# Supplementary Note: Substitutions in a 64-Residue Minibinder to the Universal Stress Protein YxiE

The target was the universal stress protein YxiE from Marine Group I; the sequence used may be one domain of it.

Target sequence: MIKKILVGLDGSKNSIRALSNAIQLAKQTHSSIIGLFVVQAFPTDMGLMITLRGERKGKNYKHYVRIAKSMCTKKGVTFLDVIEYGEEGRKIVSFANKNKIDVIVIGSRGMGKLREVFLGSTSNYVVHSSKIPVLIIK

Starting binder sequence: DEEILKKGKEILDSGKKTFKDWKDLILVLNLDEKVPEYFKKAFPDIPIYSKKEFEKLIKEKKKQ

Backbone model:
Amino acid sequence: MIKKILVGLDGSKNSIRALSNAIQLAKQTHSSIIGLFVVQAFPTDMGLMITLRGERKGKNYKHYVRIAKSMCTKKGVTFLDVIEYGEEGRKIVSFANKNKIDVIVIGSRGMGKLREVFLGSTSNYVVHSSKIPVLIIK
Amino acid sequence: DEEILKKGKEILDSGKKTFKDWKDLILVLNLDEKVPEYFKKAFPDIPIYSKKEFEKLIKEKKKQ
């Protein structure tokens, strides 16, 4: 039974489309959604170093959480936001395993109706490493 | 691996009445072999790949 859906959120239009599809799935399955934001960071001897891209995403976190909560509330879907620090793909997969996620929903760099599928490094890693179904939104 | 297909079916059955943009979706299942044809035929509007099939697809696209 599908009860927990993990959505990778980065504030892009593609990630919002991924959330929209996850909401539709959650309504039909009576599931909850966990929205995971990963601030890009790497370890050093002095602790975590947050990259410029990670810092930019982190500054926008509250704004995108508000949008995501509004989308879920409008459809009666339970939503929980989570922020983590590290490599995005690795954190998505590890979170999914630790929290018994039933399906991962993520966006990709799509070519629309063309025959090709473009994946970002995060999406490619998640598909390669996931032990559970991955729904990719083009 | 029948459990993986069962979960995949649950996702797709739930989506039949709600997904409007099936053409924008790709489902990847953690299978070492090809997705059975009977499964693909049951859901013809969405691309469904095993992990193995998806890796092969990505390698072929990179060579273009």
């Amino acid at each position: 039974m599908i009860k927990k859906i993990l959505v990778g959120l980065d504030g892009s239009k593609n990630s919002i489309r991924a959330l929209s599809n996850a909401i539709q799935l959650a309504k039909q399955t009576h599931s909850s959604i966990i929205g995971l934001f990963v601030v890009q960071a790497f370890p050093t001897d002095m602790g975590l170093m947050i990259t410029l891209r990670g810092e930019r995403k982190g500054k926008n976190y509250k704004h995108y959480v508000r949008i995501a909560k509004s989308m879920c509330t409008k459809k009666g879907v339970t939503f929980l936001d989570v922020i983590e620090y590290g490599e995005e793909g690795r954190k998505i997969v590890s979170f999914a395993n630790k929290n018994k996620i039933d399906v991962i929903v993520i966006g990709s760099r799509g070519m629309g109706k063309l025959r090709e599928v473009f994946l970002g490094s995060t999406s490619n890693y998640v598909v390669h490493s996931s032990k559970i179904p991955v729904l990719i939104i083009k | 691996d029948e459990e993986i297909l069962k979960k995949g079916k649950e996702i797709l059955d739930s989506g039949k009445k709600t997904f409007k943009d099936w053409k924008d979706l790709i489902l990847v299942l953690n299978l070492d072999e090809k997705v059975p044809e009977y499964f693909k035929k049951a859901f013809p509007d969405i691309p469904i790949y095993s992990k193995k099939e998806f890796e092969k697809l990505i390698k072929e696209k990179k060579k273009q």

All structures and binding effects described here are computational predictions, not measurements.

## 1. Positions 24 and 51

Two substitutions were made in the starting design: D to E at position 24, in a binder loop, and K to R at position 51, in its third helix. D24 shared a backbone-to-backbone hydrogen bond with the target's K138. The K51 side chain hydrogen-bonded to the backbone of the target's H128 and packed against that residue.

The double variant was classed as affinity-neutral by prediction, and the starting design was retained. E24 kept the K138 bond and added a salt bridge to the target's R17, while R51 kept only its packing on H128. Binder S14 also gained contact with the target's Q28. Both substitutions preserved charge, which may be why little changed.

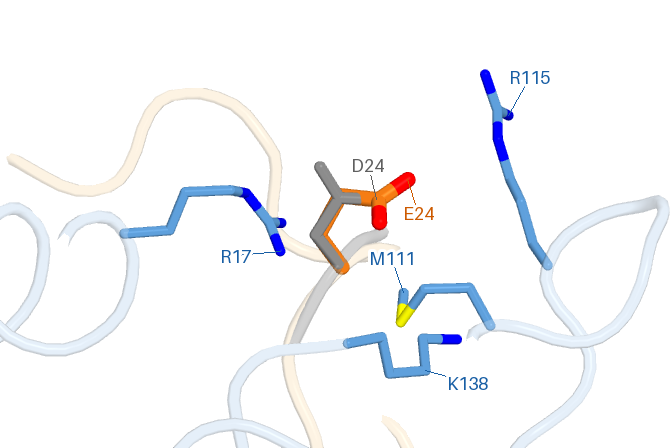
Close-up of D24E, with the old side chain in gray, the new one in orange and target residues R17, M111, R115 and K138 in blue. These views use one predicted model apiece and draw its polar contacts as dashes; the text counts only contacts that most of the models share.

## 2. Positions 10, 26, 27 and 54

This variant of the starting design combined E to D at position 10, I to L at 26, L to Y at 27 and F to W at 54. E10 packed on the target's M1 and I2 and hydrogen-bonded to the backbone of I2. I26 packed on V117 and K138 and paired with I136 through the backbone. L27 made only slight contact with P133, V134 and L135, whereas F54 packed on L119, V127 and I136.

With these four substitutions, the binder's predicted affinity fell, and the starting design was kept. No dependable placement was obtained, so the new contacts are unknown. The four changes cannot be separated, though added aromatic bulk at 27 and 54 may have been hard to accommodate.

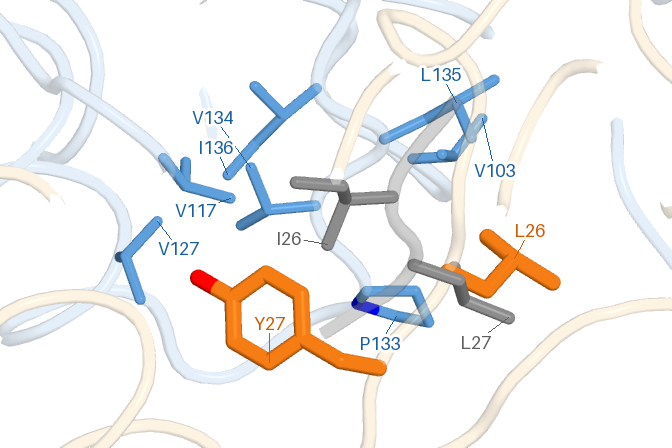
Close-up of I26L and L27Y, laid onto the earlier design's pose, with target residues V103, V117, V127, P133, V134, L135 and I136.

## 3. Position 29

L was replaced by Q at position 29, at the end of the binder's first strand. In the starting design, L29 packed on the target's P133.

The variant was predicted to grip the target far less firmly than the best design so far, which remained the starting design. Its placement was too uncertain to assign contacts to Q29. A likely reason is the exchange of a hydrophobic side chain for a polar one beside a proline.

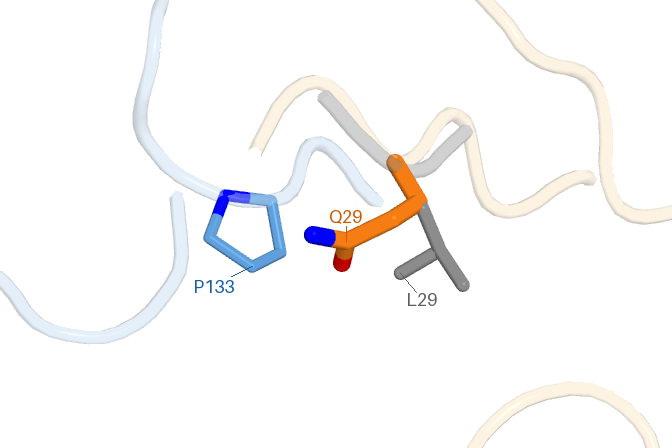
Close-up of L29Q, with target residue P133.

## 4. Positions 19, 24, 30 and 54

Again in the starting design, F became S at position 19, D became E at 24, N became D at 30 and F became M at 54. F19 packed on the target's Q24, L25 and L135; D24 held K138 through the backbone; N30 packed on K131; and F54 packed on L119, V127 and I136.

This variant would be expected to bind the target no differently, so the starting design was carried on. S19 retained only a slight contact with N21. E24 kept its K138 bond and gained a salt bridge to R17, D30 still packed on K131, and M54 packed on V117 and V127. Binder L25 gained contact with the target's L135, but binder E55 lost its hydrogen bond to H128. These gains and losses may have offset one another.

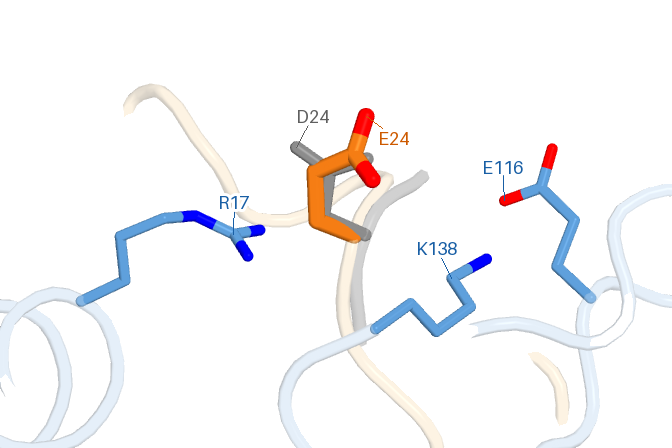
Close-up of D24E in the four-substitution variant, with target residues R17, E116 and K138.

## 5. Position 23

K was changed to Y at position 23, in the loop before the binder's first strand. K23 hydrogen-bonded to the target's K138 through its own backbone, not its side chain.

The prediction read as a probable loss in affinity, and the starting design stayed in place. No reliable pose showed whether the backbone bond survived. The bulky aromatic ring may have fitted this loop poorly.

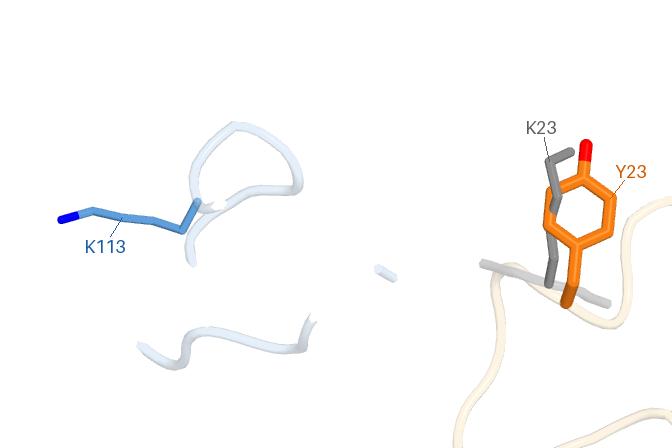
Close-up of K23Y, with target residue K113.

## 6. Position 55

The substitution was E to D at position 55, on the binder's third helix. The E55 side chain hydrogen-bonded to the target's H128.

The predicted affinity class was improved, and this variant became the best design so far. D55 nevertheless showed only marginal contact with H128 in this pose. The acidic charge was retained on a shorter side chain, but the contacts do not explain the gain.

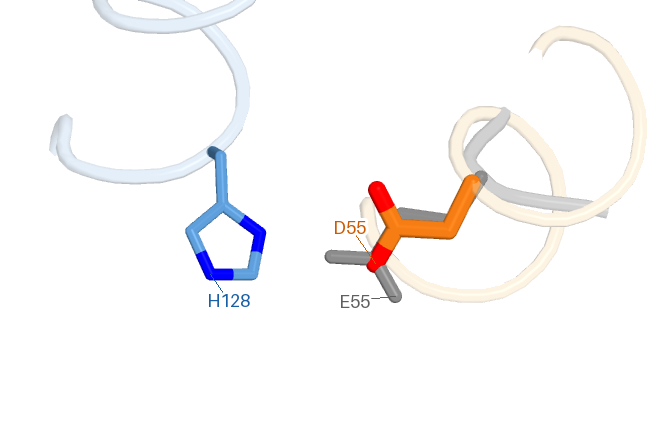
Close-up of E55D, with target residue H128.

## 7. Position 58

With D55 in place, I was replaced by K at position 58, further along the third helix. I58 packed on the target's L119.

The variant was classed as affinity-reducing by prediction, and the D55 design was kept. K58 formed a hydrogen bond with the target's N124, and binder F19 gained packing on Q24. These contacts apparently did not repay the loss of a hydrophobic side chain next to L119.

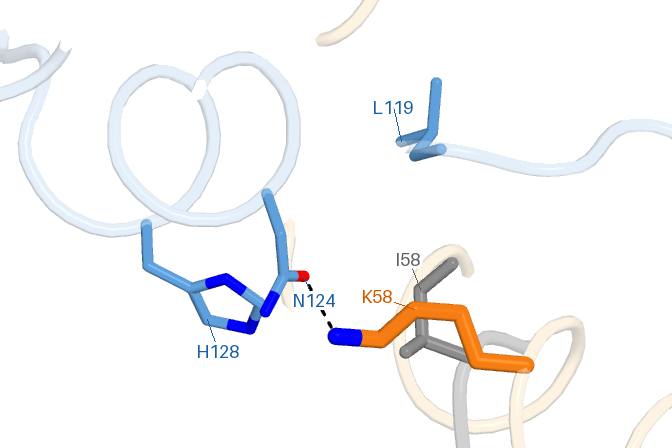
Close-up of I58K, with target residues L119, N124 and H128.

## 8. Position 57

L was changed to Y at position 57, also on the third helix of the D55 design. L57 had no steady contact with the target.

This substitution gave a predicted rise in affinity, and Y57 was carried forward alongside D55. Y57 had no steady target contact either, so the interface offers no direct explanation.

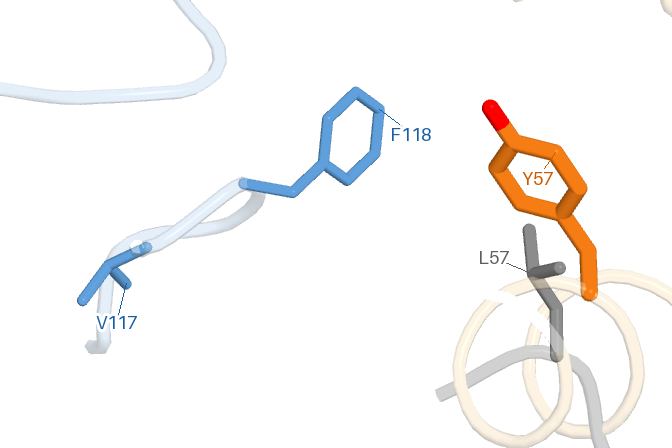
Close-up of L57Y, with target residues V117 and F118.

## 9. Positions 24 and 55

Two substitutions were introduced into the new best design: D to N at position 24 and D back to E at 55. D24 now formed a salt bridge with the target's R17 as well as its backbone bond to K138. D55 now hydrogen-bonded to H128 and packed on it.

The resulting binder was predicted to grip the target far less firmly, and both aspartates were retained. N24 kept the backbone bond and packed on K138, but lost the salt bridge. E55 made only slight contact with H128. Removing the negative charge opposite R17 may have contributed, although the pair does not isolate either change.

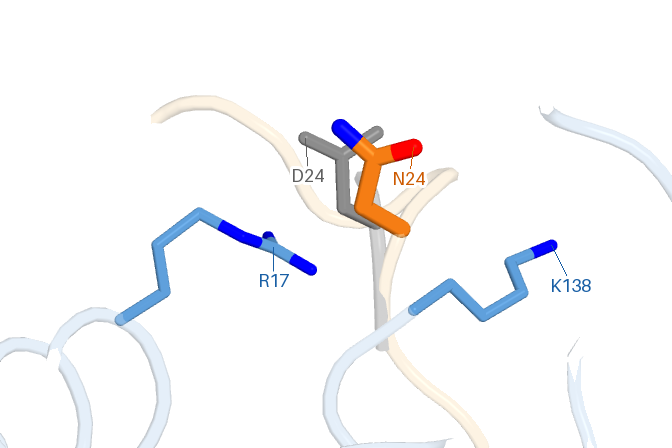
Close-up of D24N, with target residues R17 and K138.

## 10. Positions 26 and 57

I became Y at position 26, in the first strand, and Y became M at 57. I26 paired with the target's I136 through the backbone and packed on K138; Y57 had no steady target contact.

This variant would be expected to bind much worse, so the best design so far was unchanged. Y26 kept the backbone bond and packed on F118, I136 and K138, while M57 touched F118 only slightly. Elsewhere, binder I11 lost its packing on the target's L25, and D24 lost its salt bridge to R17. The larger side chain at 26 may have disturbed the fit, but the role of M57 remains unresolved.

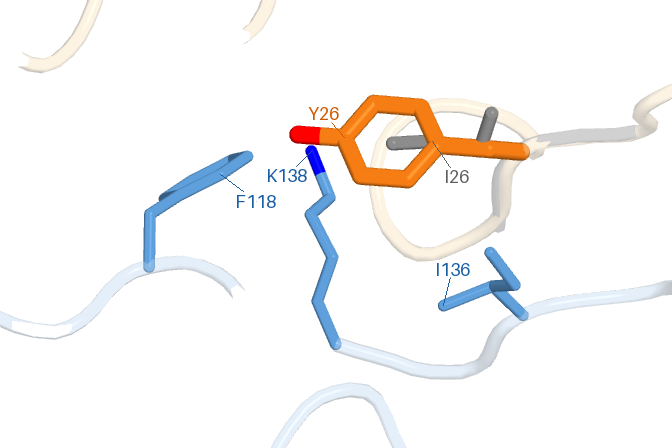
Close-up of I26Y, with target residues F118, I136 and K138.

## 11. Position 10

E was replaced by L at position 10, on the binder's first helix. The E10 side chain hydrogen-bonded to the backbone of the target's M1 and I2 and packed on both.

The prediction read as probably no real difference in affinity, and E10 was kept. L10 still packed on M1 and I2 but could not form the side-chain hydrogen bonds. Hydrophobic contact may have compensated for them.

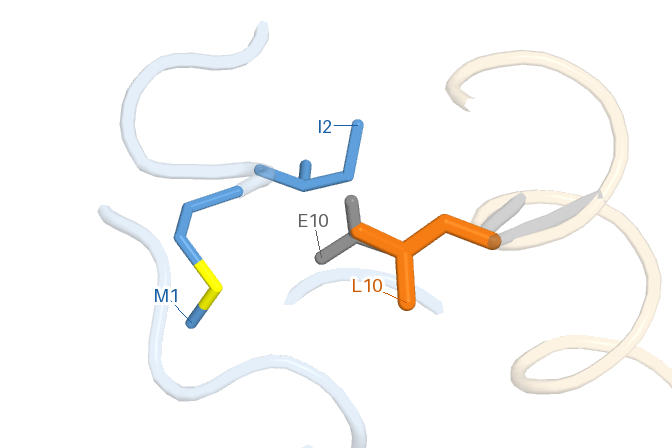
Close-up of E10L, with target residues M1 and I2.

## 12. Positions 19 and 47

F was changed to I at position 19, in a loop, and P to Q at 47, in the second strand. Neither F19 nor P47 had a steady target contact in the best design so far.

The predicted affinity class was improved, and both substitutions were carried forward. I19 packed on the target's N21 and Q24, and Q47 hydrogen-bonded to K138, although binder I11 lost its contact with L25. The new contacts may account for the gain, but its division between the two positions is unknown.

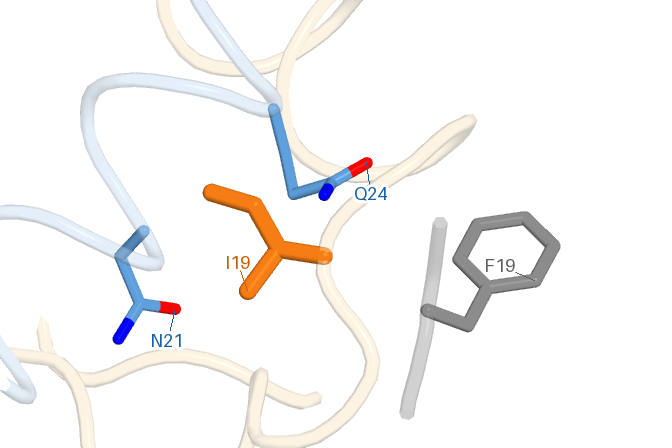
Close-up of F19I, with the old binder laid onto the new pose and target residues N21 and Q24.

## 13. Position 28

V was shortened to A at position 28, in the first strand. V28 packed on the target's V127 and shared a backbone-to-backbone hydrogen bond with V134.

The variant was classed as affinity-neutral by prediction, and V28 was retained. A28 preserved both contacts, and binder K20 gained a backbone hydrogen bond to Q24. The smaller hydrophobic side chain was apparently sufficient here.

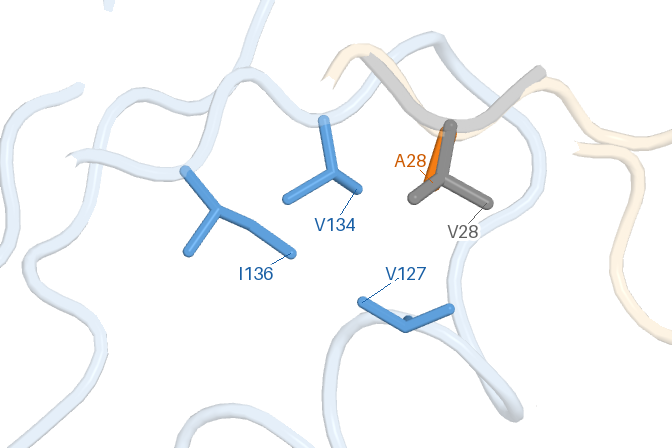
Close-up of V28A, with target residues V127, V134 and I136.

## 14. Position 61

K was replaced by Q at position 61, near the end of the third helix. K61 packed on the target's F118.

Predicted affinity held steady, and K61 was kept. Q61 packed on V117 instead. The positive charge therefore seems to have mattered little at this position.

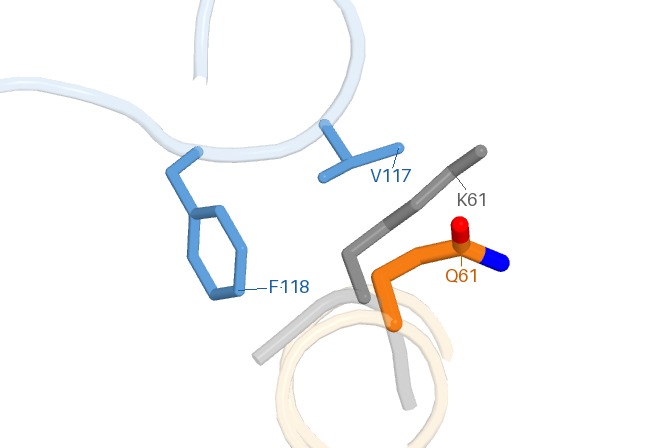
Close-up of K61Q, with target residues V117 and F118.

## 15. Position 11

I was changed to H at position 11, on the first helix. I11 packed on the target's I2, V103 and P133.

The variant was predicted to grip the target far less firmly, and I11 was retained. No trustworthy placement emerged for H11. A more polar ring probably suited these hydrophobic neighbors poorly.

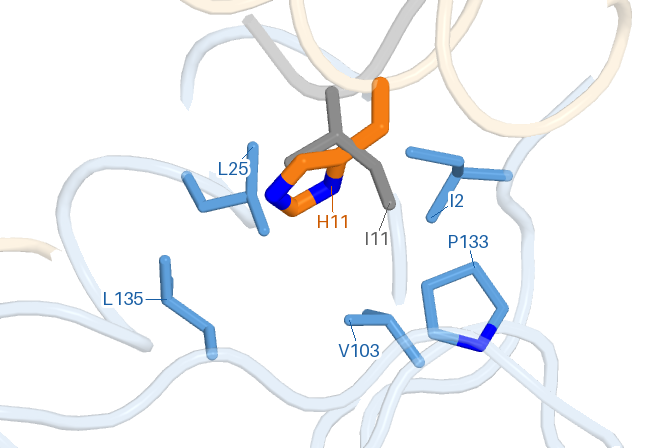
Close-up of I11H, with target residues I2, L25, V103, P133 and L135.

## 16. Positions 14, 18, 22 and 53

Four substitutions were combined: S to A at position 14, T to G at 18, W to L at 22 and E to Q at 53. S14 packed on the target's Q28. T18 packed on Q24 and Q28, and its side chain hydrogen-bonded to the backbone of Q24. W22 and E53 had no steady target contact.

This variant would be expected to bind the target better, and all four substitutions were carried forward. A14 kept its contact with Q28, but G18 made only slight contact with Q24 and Q28. L22 and Q53 remained without steady contacts, and binder L25 lost its packing on L135 and I137. The contacts do not explain the improvement, and no single substitution can be credited.

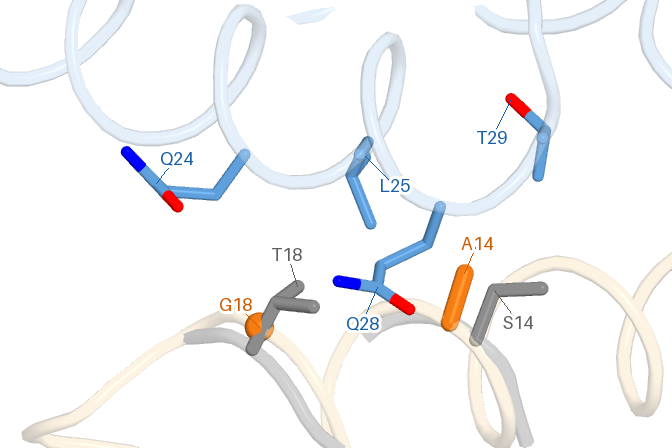
Close-up of S14A and T18G, with target residues Q24, L25, Q28 and T29.

## 17. Positions 14 and 23

A became Y at position 14 and K became D at 23. A14 packed on the target's Q28, while K23 hydrogen-bonded to K138 through its backbone.

The prediction read as probably no real difference, so neither substitution was adopted. Y14 packed on Q28 and T29, and D23 kept the backbone bond. That preserved bond may help explain the tolerance at position 23.

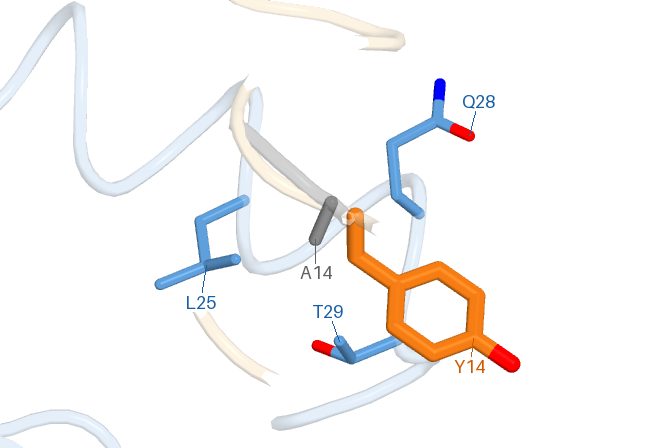
Close-up of A14Y, with target residues L25, Q28 and T29.

## Final design and lessons for this target

The overall best was the design carrying A14, G18, I19, L22, Q47, Q53, D55 and Y57. It was predicted to bind far better than the starting design.

Final binder sequence: DEEILKKGKEILDAGKKGIKDLKDLILVLNLDEKVPEYFKKAFPDIQIYSKKQFDKYIKEKKKQ

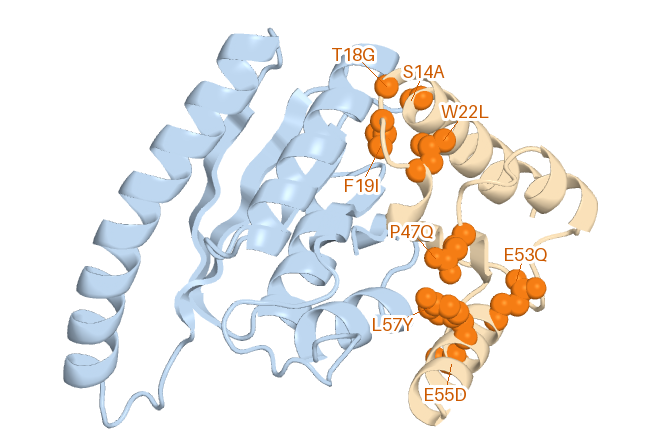
The whole final complex, with the target in pale blue, the binder in pale orange and side chains that differ from the start shown as orange spheres.

The predictions favor hydrophobic side chains at positions 11, 29 and 58, facing the target's I2, V103 and P133, then P133, then L119. Polar or charged replacements there were all unfavorable. Position 54 also packs on a hydrophobic patch, L119, V127 and I136; M was tolerated within a neutral combination, while W appeared in an unfavorable one. At position 28, A served as well as V.

An acidic residue is favored at 24, where it can pair with R17 while the backbone holds K138. D and E both appeared in neutral variants; N appeared in a much weaker one, alongside a change at 55. At 55, D is favored over E near H128, although the contacts only partly show why. Position 10 accepted either E or L beside M1 and I2, while the D variant was confounded by other changes.

The strand's backbone pairing, notably I26 with I136 and V28 with V134, is worth preserving, but Y26 shows that keeping such a bond may not be enough. At 23, Y is best avoided, whereas D was tolerated together with Y14. Q47 offers a polar contact to K138, and I19 packs near N21, but their benefits were not separated. Y57 is favored without a visible contact to explain it. The gain seen with A14, G18, L22 and Q53 belongs to the group; it does not establish a need for a small residue at 14, since Y14 was also tolerated.